# Designing a minibinder against a bacterial dehydratase

The target is a putative pterin-4-alpha-carbinolamine dehydratase from the Terrabacteria group; the sequence may be one domain of a larger protein. The binder is a 67-residue minibinder.

Target sequence: MALLTPEEIRARLTALPDWHLAADGIRKTYSFPDFRKAINFVNAVADIAEARQHHPEIAIRYNKVTLTSLSHDVGQVTERDLELAEQLEQIPL

Starting binder sequence: MKVYRDRNDNRWFFIFEGDGKSLTEILEFAVEFIEEKGIEVEEARIFKDEDGKFYIILYYDDEDAKQ

A model of the two together, with the target as the first chain:
Amino acid sequence: MALLTPEEIRARLTALPDWHLAADGIRKTYSFPDFRKAINFVNAVADIAEARQHHPEIAIRYNKVTLTSLSHDVGQVTERDLELAEQLEQIPL
Amino acid sequence: MKVYRDRNDNRWFFIFEGDGKSLTEILEFAVEFIEEKGIEVEEARIFKDEDGKFYIILYYDDEDAKQ
């Protein structure tokens, strides 16, 4: 696995609306009409994460979901995190 | 699946420990728990520890005033 530089990561993030590079991974916050809709989204995230065997940190606050992805085995954002984010963007909202 | 309740000085929370459970399994359990108990969720944190075990930390409004 080739390590990505922050510049390469940011270049990839231009194609991923509202994902940004943070100190602890790539991150996006989603907003939903209510808590039930937020949970439905989290269930879809969980299915993708299980299928890929790569799991983001998930934080839910009322109607908002924040996803943070980092490759803990490397301690850095890798291609796996970016690929997860790309697939997560395919979830129908 | 282990579930227990604790409190720091500021907030009450439940901890869900998913020994041998997938992310989808622990999440399904927590959602059912929330609905069955009528919990008003303030925040949930869902993560995997270094050993690959999934956790949910569920912060809720302590409804002592509402009983």

Nothing here was tested at the bench: the structures and the effects on binding are all computed.

The site combines a helical face (Phe35 to Glu50), a loop at His55 and Pro56, and a strand from Glu57 to Arg61. In the starting model, the binder's first helix lies against the helical face through Leu23, Thr24, Leu27 and Val31. Its third strand pairs with the target's strand through the backbones of Ala44 and Ile46. Ser22 touches the target's Glu50, Val41 touches Phe35, and Phe54 covers His55. Each variant below changes the working design, meaning the best one so far.

## Variant 1: I15R, S22A, E36K

Ser22, in the loop before helix 1, rested against the target's Glu50. Ile15 on strand 2 and Glu36 at the end of helix 1 had no steady contact with the target. Together, these mutations are predicted to weaken binding greatly, so the working design stayed unchanged. Ala22 lost Glu50, while nearby Leu23 lost its backbone hydrogen bond to Glu50 and its contact with His55. Placing a charge at greasy position 15 may have disturbed the binder itself, but the three mutations cannot be separated.

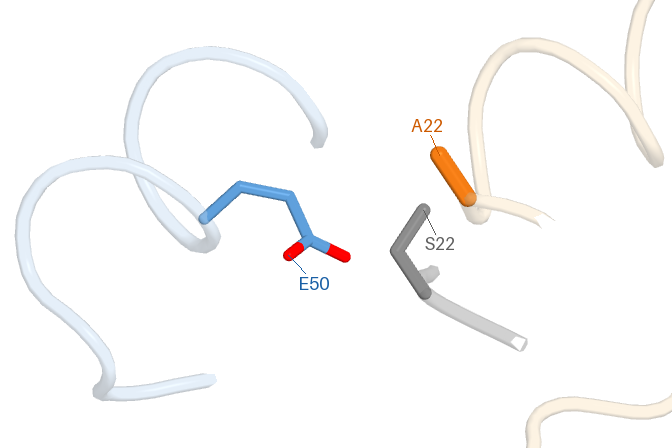
Close-up of S22A near the target's Glu50, with the old side chain in gray, the new one in orange and the target in blue. These views use one predicted model apiece and draw its polar contacts as dashes; the text goes by what most predictions agree on, which may be fewer bonds.

## Variant 2: S22A, R45Q

S22A returned, this time with a change on strand 3, where Arg45 only brushed the target's Ile58 and Ala59. The modelled interface came out about as good as before, and the working design was kept. Ala22 still grazed Glu50, and Gln45 grazed Ile58. Since the old contacts were slight, there was probably little to lose.

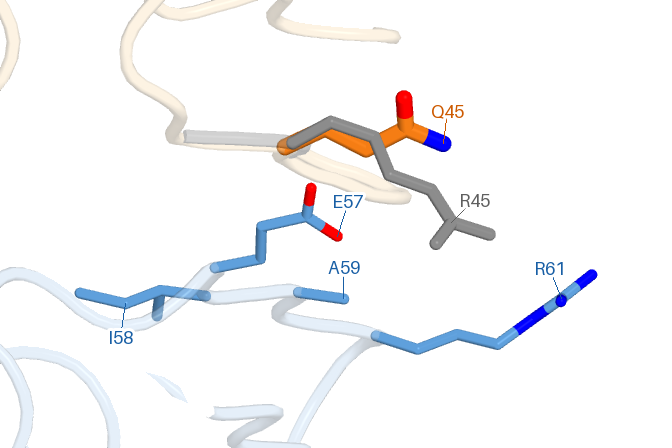
Close-up of R45Q beside the target's Ile58 and Ala59.

## Variant 3: T24N, E42D, F54W

Thr24 on helix 1 touched the target's Ala46 and Asp47. Glu42 lightly met Ile60, Arg61 and Tyr62, and Phe54 on strand 4 lay on His55. With all three changed, binding is predicted to be far weaker, and the variant was dropped. Asn24 moved to Asn43, Trp54 stayed on His55, and Leu23 lost both His55 and its backbone hydrogen bond to Glu50. The bulkier tryptophan may have crowded Leu23, though T24N could also be to blame.

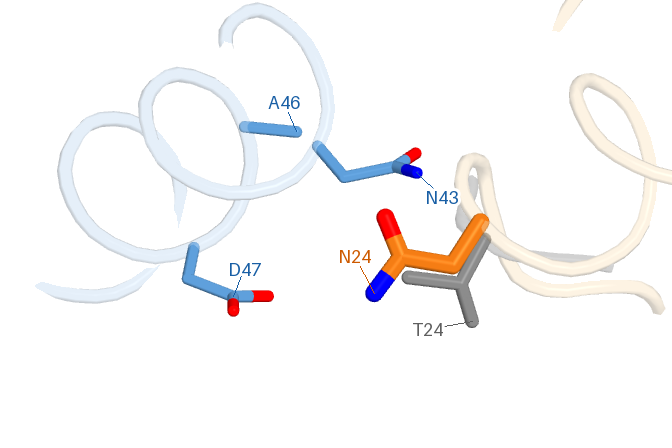
Close-up of T24N with the target's Asn43, Ala46 and Asp47, the old binder laid onto the new pose.

## Variant 4: L23E, L27Y, E42D

This set reached the center of helix 1. Leu23 covered the target's Ala46 and His55, and its backbone bonded to Glu50; Leu27 sat on Val42 and Asn43. Glu42 made only light contacts. The modelled interface deteriorated severely, and the working design stood. The model no longer settled on a reliable binding pose, so no new contacts can be read. Glu23 would bring a negative charge close to the target's Glu50, a likely contributor.

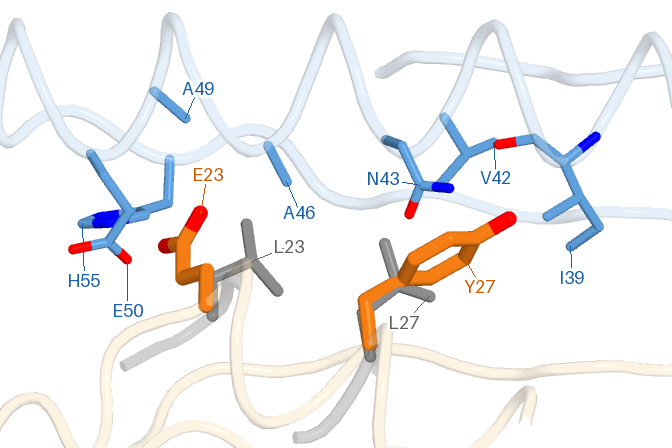
Close-up of L23E and L27Y near the target's Val42, Ala46, Glu50 and His55, the variant laid onto the earlier design's pose.

## Variant 5: A44I, R45L

Both mutations fell on strand 3. Ala44 touched the target's Ile60 and paired with its backbone, while Arg45 brushed Ile58 and Ala59. This variant is predicted to bind more tightly, and it became the working design. Ile44 kept the backbone pairing and reached Phe35 as well as Ile60; Leu45 settled on Ala59. Larger, greasier side chains probably suit these nonpolar neighbors, though the two contributions remain unseparated.

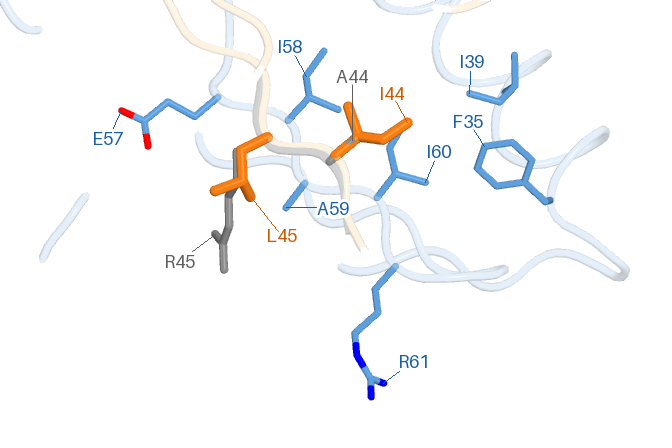
Close-up of A44I and R45L against the target's Phe35, Ala59 and Ile60.

## Variant 6: S22Y, I44A, F54Y

Here alanine went back in at position 44, giving up the side chain that met Phe35 and Ile60. Ser22, on Glu50, and Phe54, on His55, both became tyrosine. Predicted binding fell sharply, and the working design kept Ile44. The model found no dependable pose. The starting design held its pose with Ala44, so the tyrosines, or the combination, probably share the blame.

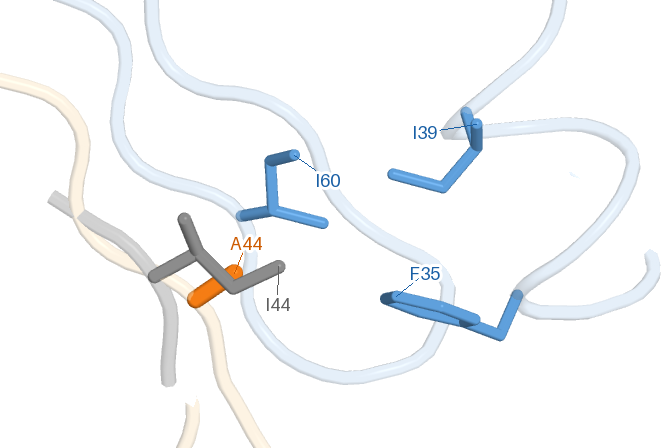
Close-up of I44A near the target's Phe35, Ile39 and Ile60.

## Variant 7: E43L, I44M

Glu43 made only a faint contact with the target's Ile60, whereas Ile44 touched Phe35 and Ile60. Swapping both left predicted binding about level, so neither mutation was carried forward. Leu43 now lay along Arg61. Met44 kept Ile60 and the backbone pairing but let go of Phe35. Methionine is also greasy, which may be why the change was tolerated.

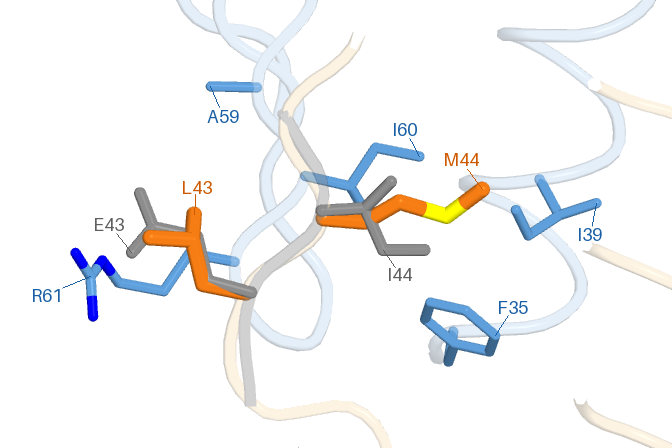
Close-up of I44M and E43L with the target's Phe35, Ile60 and Arg61.

## Variant 8: S22H, I44F

Ser22 again began on Glu50, and Ile44 on Phe35 and Ile60. The replacements were histidine and phenylalanine. Binding is predicted to be much weaker, and the working design was retained. His22 gained a hydrogen bond to Glu50, yet Phe44 traded Phe35 for Ile39, and Thr24 lost Asp47. The larger ring at 44 may fit this spot poorly, although S22H is not excluded as the cause.

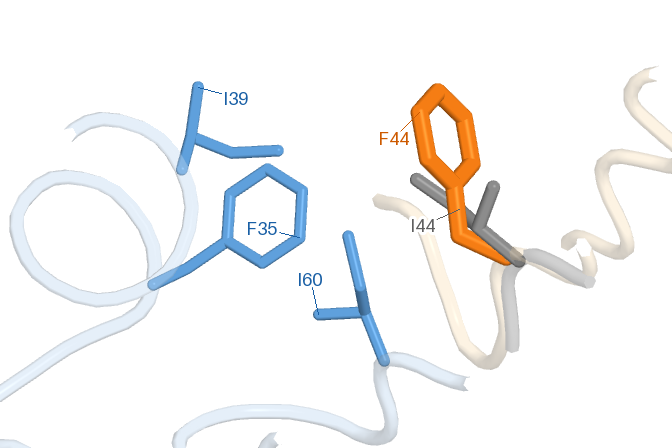
Close-up of I44F beside the target's Phe35, Ile39 and Ile60.

## Variant 9: V41I, E42S, F54Y

Val41, in the loop before strand 3, touched the target's Phe35; Glu42 made light contacts, and Phe54 lay on His55. The modelled interface became far worse with these mutations, and they were discarded. Tyr54 gained hydrogen bonds to Glu50 and His55. Against that, Ile41 lost Phe35, Leu23 lost His55, and Thr24 lost Ala46 and Asp47. The new polar contacts apparently did not make up for those losses.

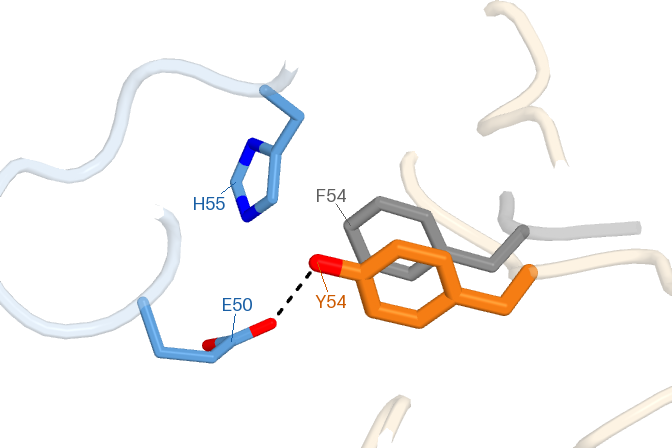
Close-up of F54Y with the target's Glu50 and His55.

## Variant 10: V31Q, I39L, D49N

Val31 on helix 1 touched the target's Ile39. The binder's own Ile39 and Asp49 had no steady contact with the target. The combination is predicted to bind more tightly, and all three mutations entered the working design. Gln31 still covered the target's Ile39 and added a hydrogen bond to Asn43. A polar amide that can also lie against a greasy neighbor seems to suit this edge, but the two distant mutations may have helped too.

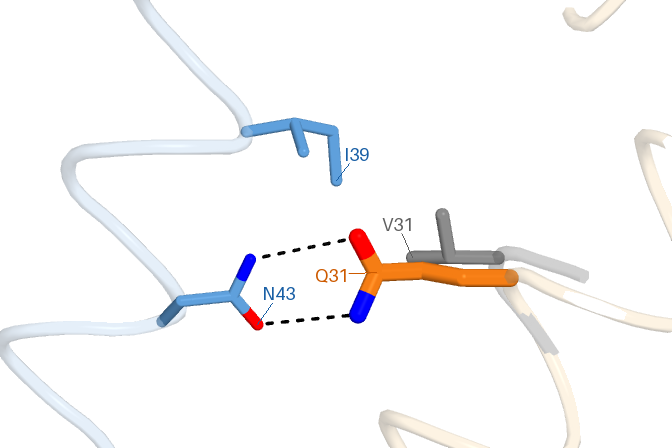
Close-up of V31Q with the target's Ile39 and Asn43.

## Variant 11: Y4E, Y60F

Tyr4 and Tyr60 sit on strands 1 and 4, away from the target. Changing them is nevertheless predicted to weaken binding, and the working design did not move. Neither new residue touched the target, so the contacts offer no explanation; an effect on the binder's own fold is possible.

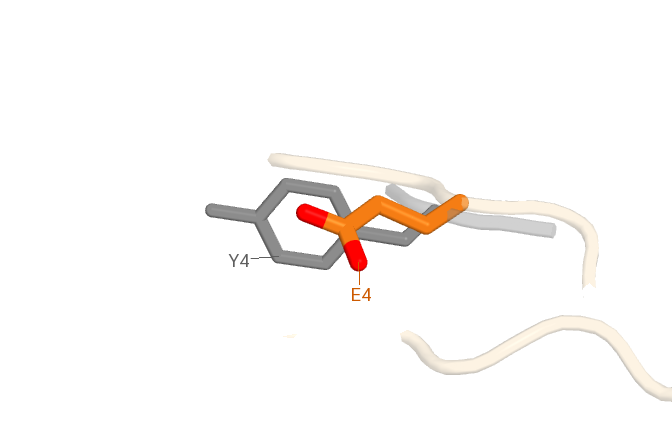
Close-up of Y4E, with no target residue near enough to be drawn.

## Variant 12: S22P, K48L, F54P

Ser22 and Phe54 touched Glu50 and His55, as before, while Lys48 on strand 3 only grazed His55. Predicted binding weakened, and the mutations were set aside. Pro22 kept Glu50, Leu48 took up a fuller contact with His55, and Phe47 gained Glu57. Pro54 lost His55 altogether. Proline lacks an aromatic ring and often disrupts strands, so F54P is a plausible cause, though not an isolated one.

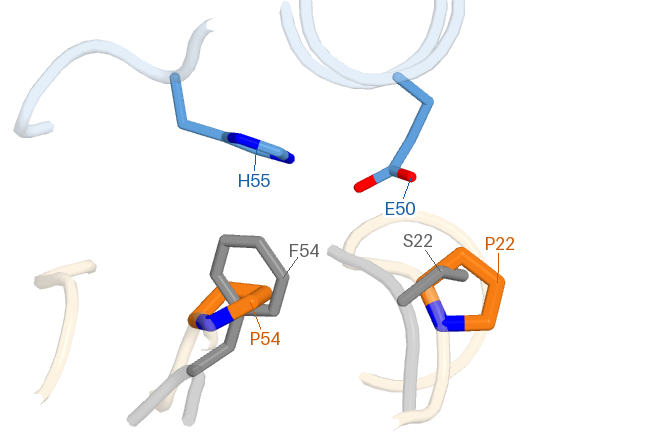
Close-up of S22P and F54P near the target's Glu50 and His55.

## Variant 13: L27D, K48E

Leu27 lay on the target's Val42 and Asn43, and Lys48 skimmed His55. Both were replaced by acids. The predicted loss was large, the pose became unreliable, and the working design remained. An acidic side chain is a poor match for Val42, which may explain much of the damage.

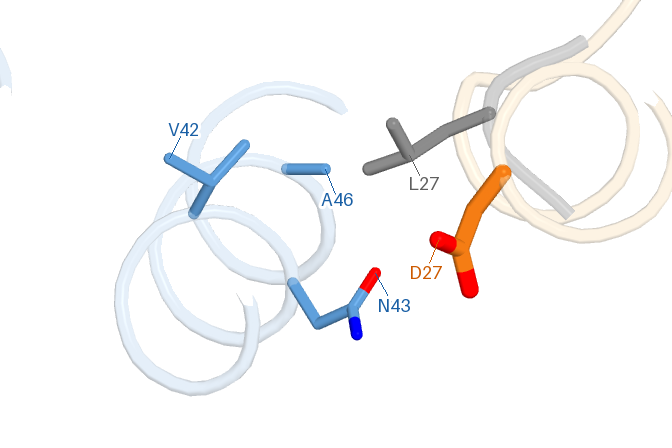
Close-up of L27D near the target's Val42, Asn43 and Ala46, the variant laid onto the earlier design's pose.

## Variant 14: L27I, V41L, I44V

These were swaps between greasy residues: Leu27 on Val42 and Asn43, Val41 on Phe35, and Ile44 on Phe35 and Ile60. Even so, binding is predicted to be far weaker, and none was kept. Ile27 barely reached the helical face, and Val44 lost Phe35, while Leu41 held it. Side-chain shape, not just greasiness, seems to matter here.

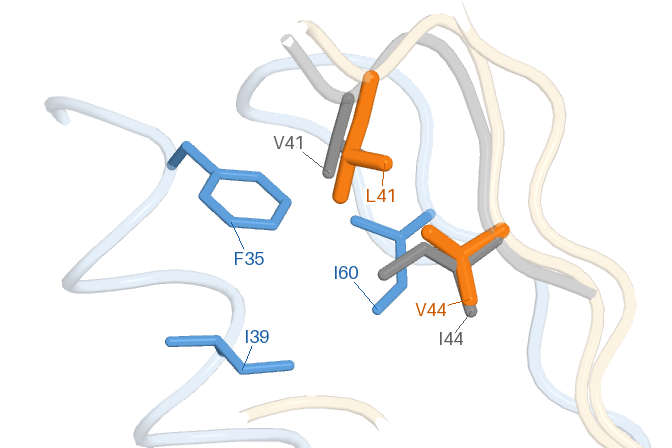
Close-up of I44V and V41L with the target's Phe35 and Ile60.

## Variant 15: I15E, S22P

Position 15, off the interface, received a charge again, this time negative, and Ser22 on Glu50 became proline. The modelled interface deteriorated greatly, so the working design was unchanged. Pro22 held Glu50, but Leu27 and Gln31 lost Asn43, and Val41 lost Phe35. As with arginine, a charge at position 15 may upset the binder from within.

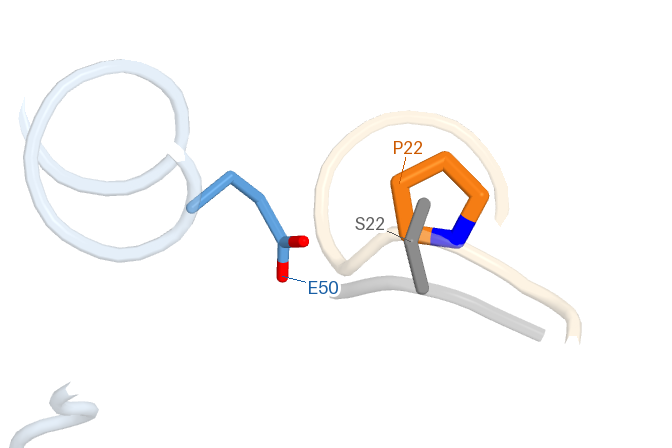
Close-up of S22P beside the target's Glu50.

## Variant 16: E42N, E43V, I44T

Glu42 and Glu43 had only light contacts around the target's Ile60 and Arg61; Ile44 was the anchor on Phe35 and Ile60. Predicted binding dropped a long way, and the three mutations were rejected. Asn42 gained backbone pairing with Tyr62, and Val43 met Arg61. Thr44 kept Ile60 but lost Phe35. Threonine is smaller and more polar than isoleucine, a likely but unproven disadvantage.

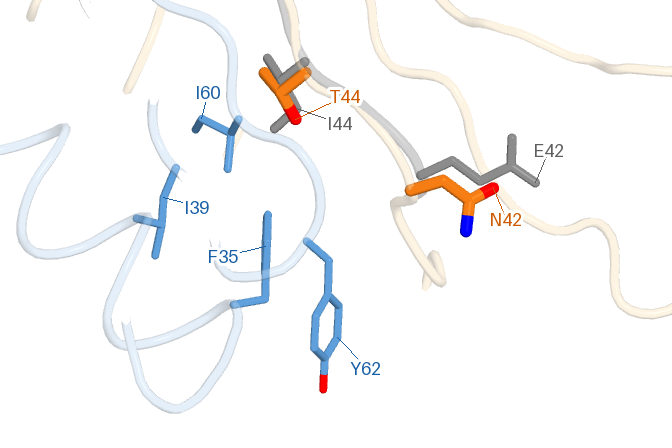
Close-up of I44T and E42N near the target's Phe35, Ile60 and Tyr62.

## Variant 17: L23F, E43V

Leu23 covered Ala46 and His55, with its backbone bonded to Glu50, and Glu43 made faint contacts. Much weaker binding is predicted for this pair, and the working design held. Phe23 touched more of the target, adding Ala49 and Ile58, but Ser22 lost Glu50 and Val41 lost Phe35. The bigger ring may have pushed neighboring contacts out of place.

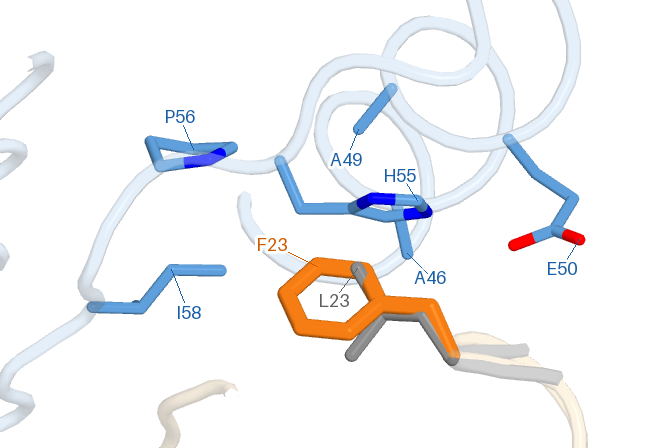
Close-up of L23F with the target's Ala46, Ala49, His55 and Ile58.

## Variant 18: L23T, Q31T, I46R

Leu23 had the contacts just described, Gln31 held Ile39 and Asn43, and Ile46 on strand 3 touched Ile58 and paired with its backbone. Replacing all three is predicted to weaken binding severely, with no trustworthy pose, and the working design stayed as it was. Losing greasy surface at 23 and 46 is a reasonable explanation.

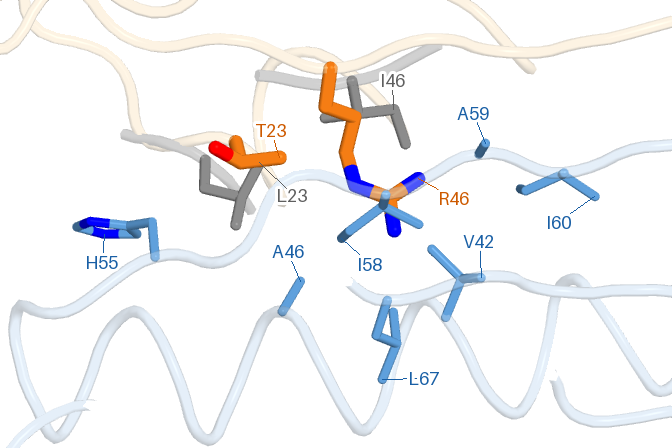
Close-up of I46R and L23T near the target's Ala46, His55 and Ile58, the variant laid onto the earlier design's pose.

## The final design

The best design overall is the one formed at variant 10, carrying V31Q, I39L, A44I, R45L and D49N. It is predicted to bind far more tightly than the starting design.

Final binder sequence: MKVYRDRNDNRWFFIFEGDGKSLTEILEFAQEFIEEKGLEVEEILIFKNEDGKFYIILYYDDEDAKQ

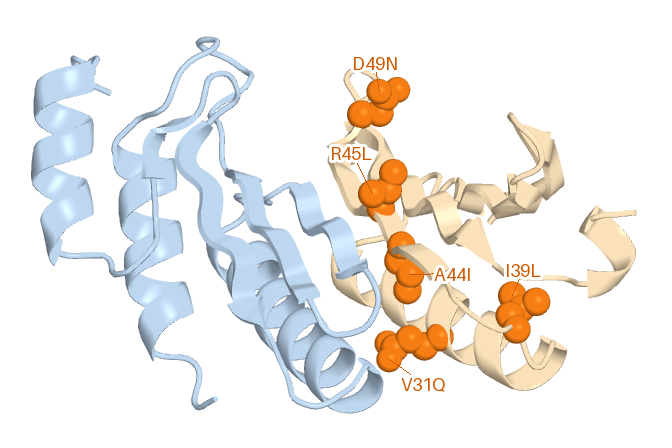
The whole final complex, with the target in pale blue, the binder in pale orange and the changed side chains as orange spheres.

## What this target wants from a binder

The predictions favor a greasy core with a few polar contacts at its edge. On helix 1, Leu23 and Leu27 face Ala46, His55 and Val42. Every replacement tried at either position came in a much weaker variant, including other greasy residues, so leucine looks like the safest choice. At position 31, glutamine can serve both Ile39 and Asn43.

On strand 3, position 44 favors a mid-sized greasy side chain against Phe35 and Ile60: isoleucine did best, methionine appeared tolerable, and alanine, valine, threonine and phenylalanine all appeared in losing combinations. Leucine at 45 suits Ala59, and Ile46 is worth keeping on Ile58.

Around these, the models favor valine at 41 and phenylalanine at 54, over His55. Serine at 22 is a sound default, though alanine cost little in one pairing. It seems wise to avoid acids at 23 and 27, charges at 15, and careless changes far from the interface. Most of these mutations were tested in groups, so the lessons are leads to test one at a time.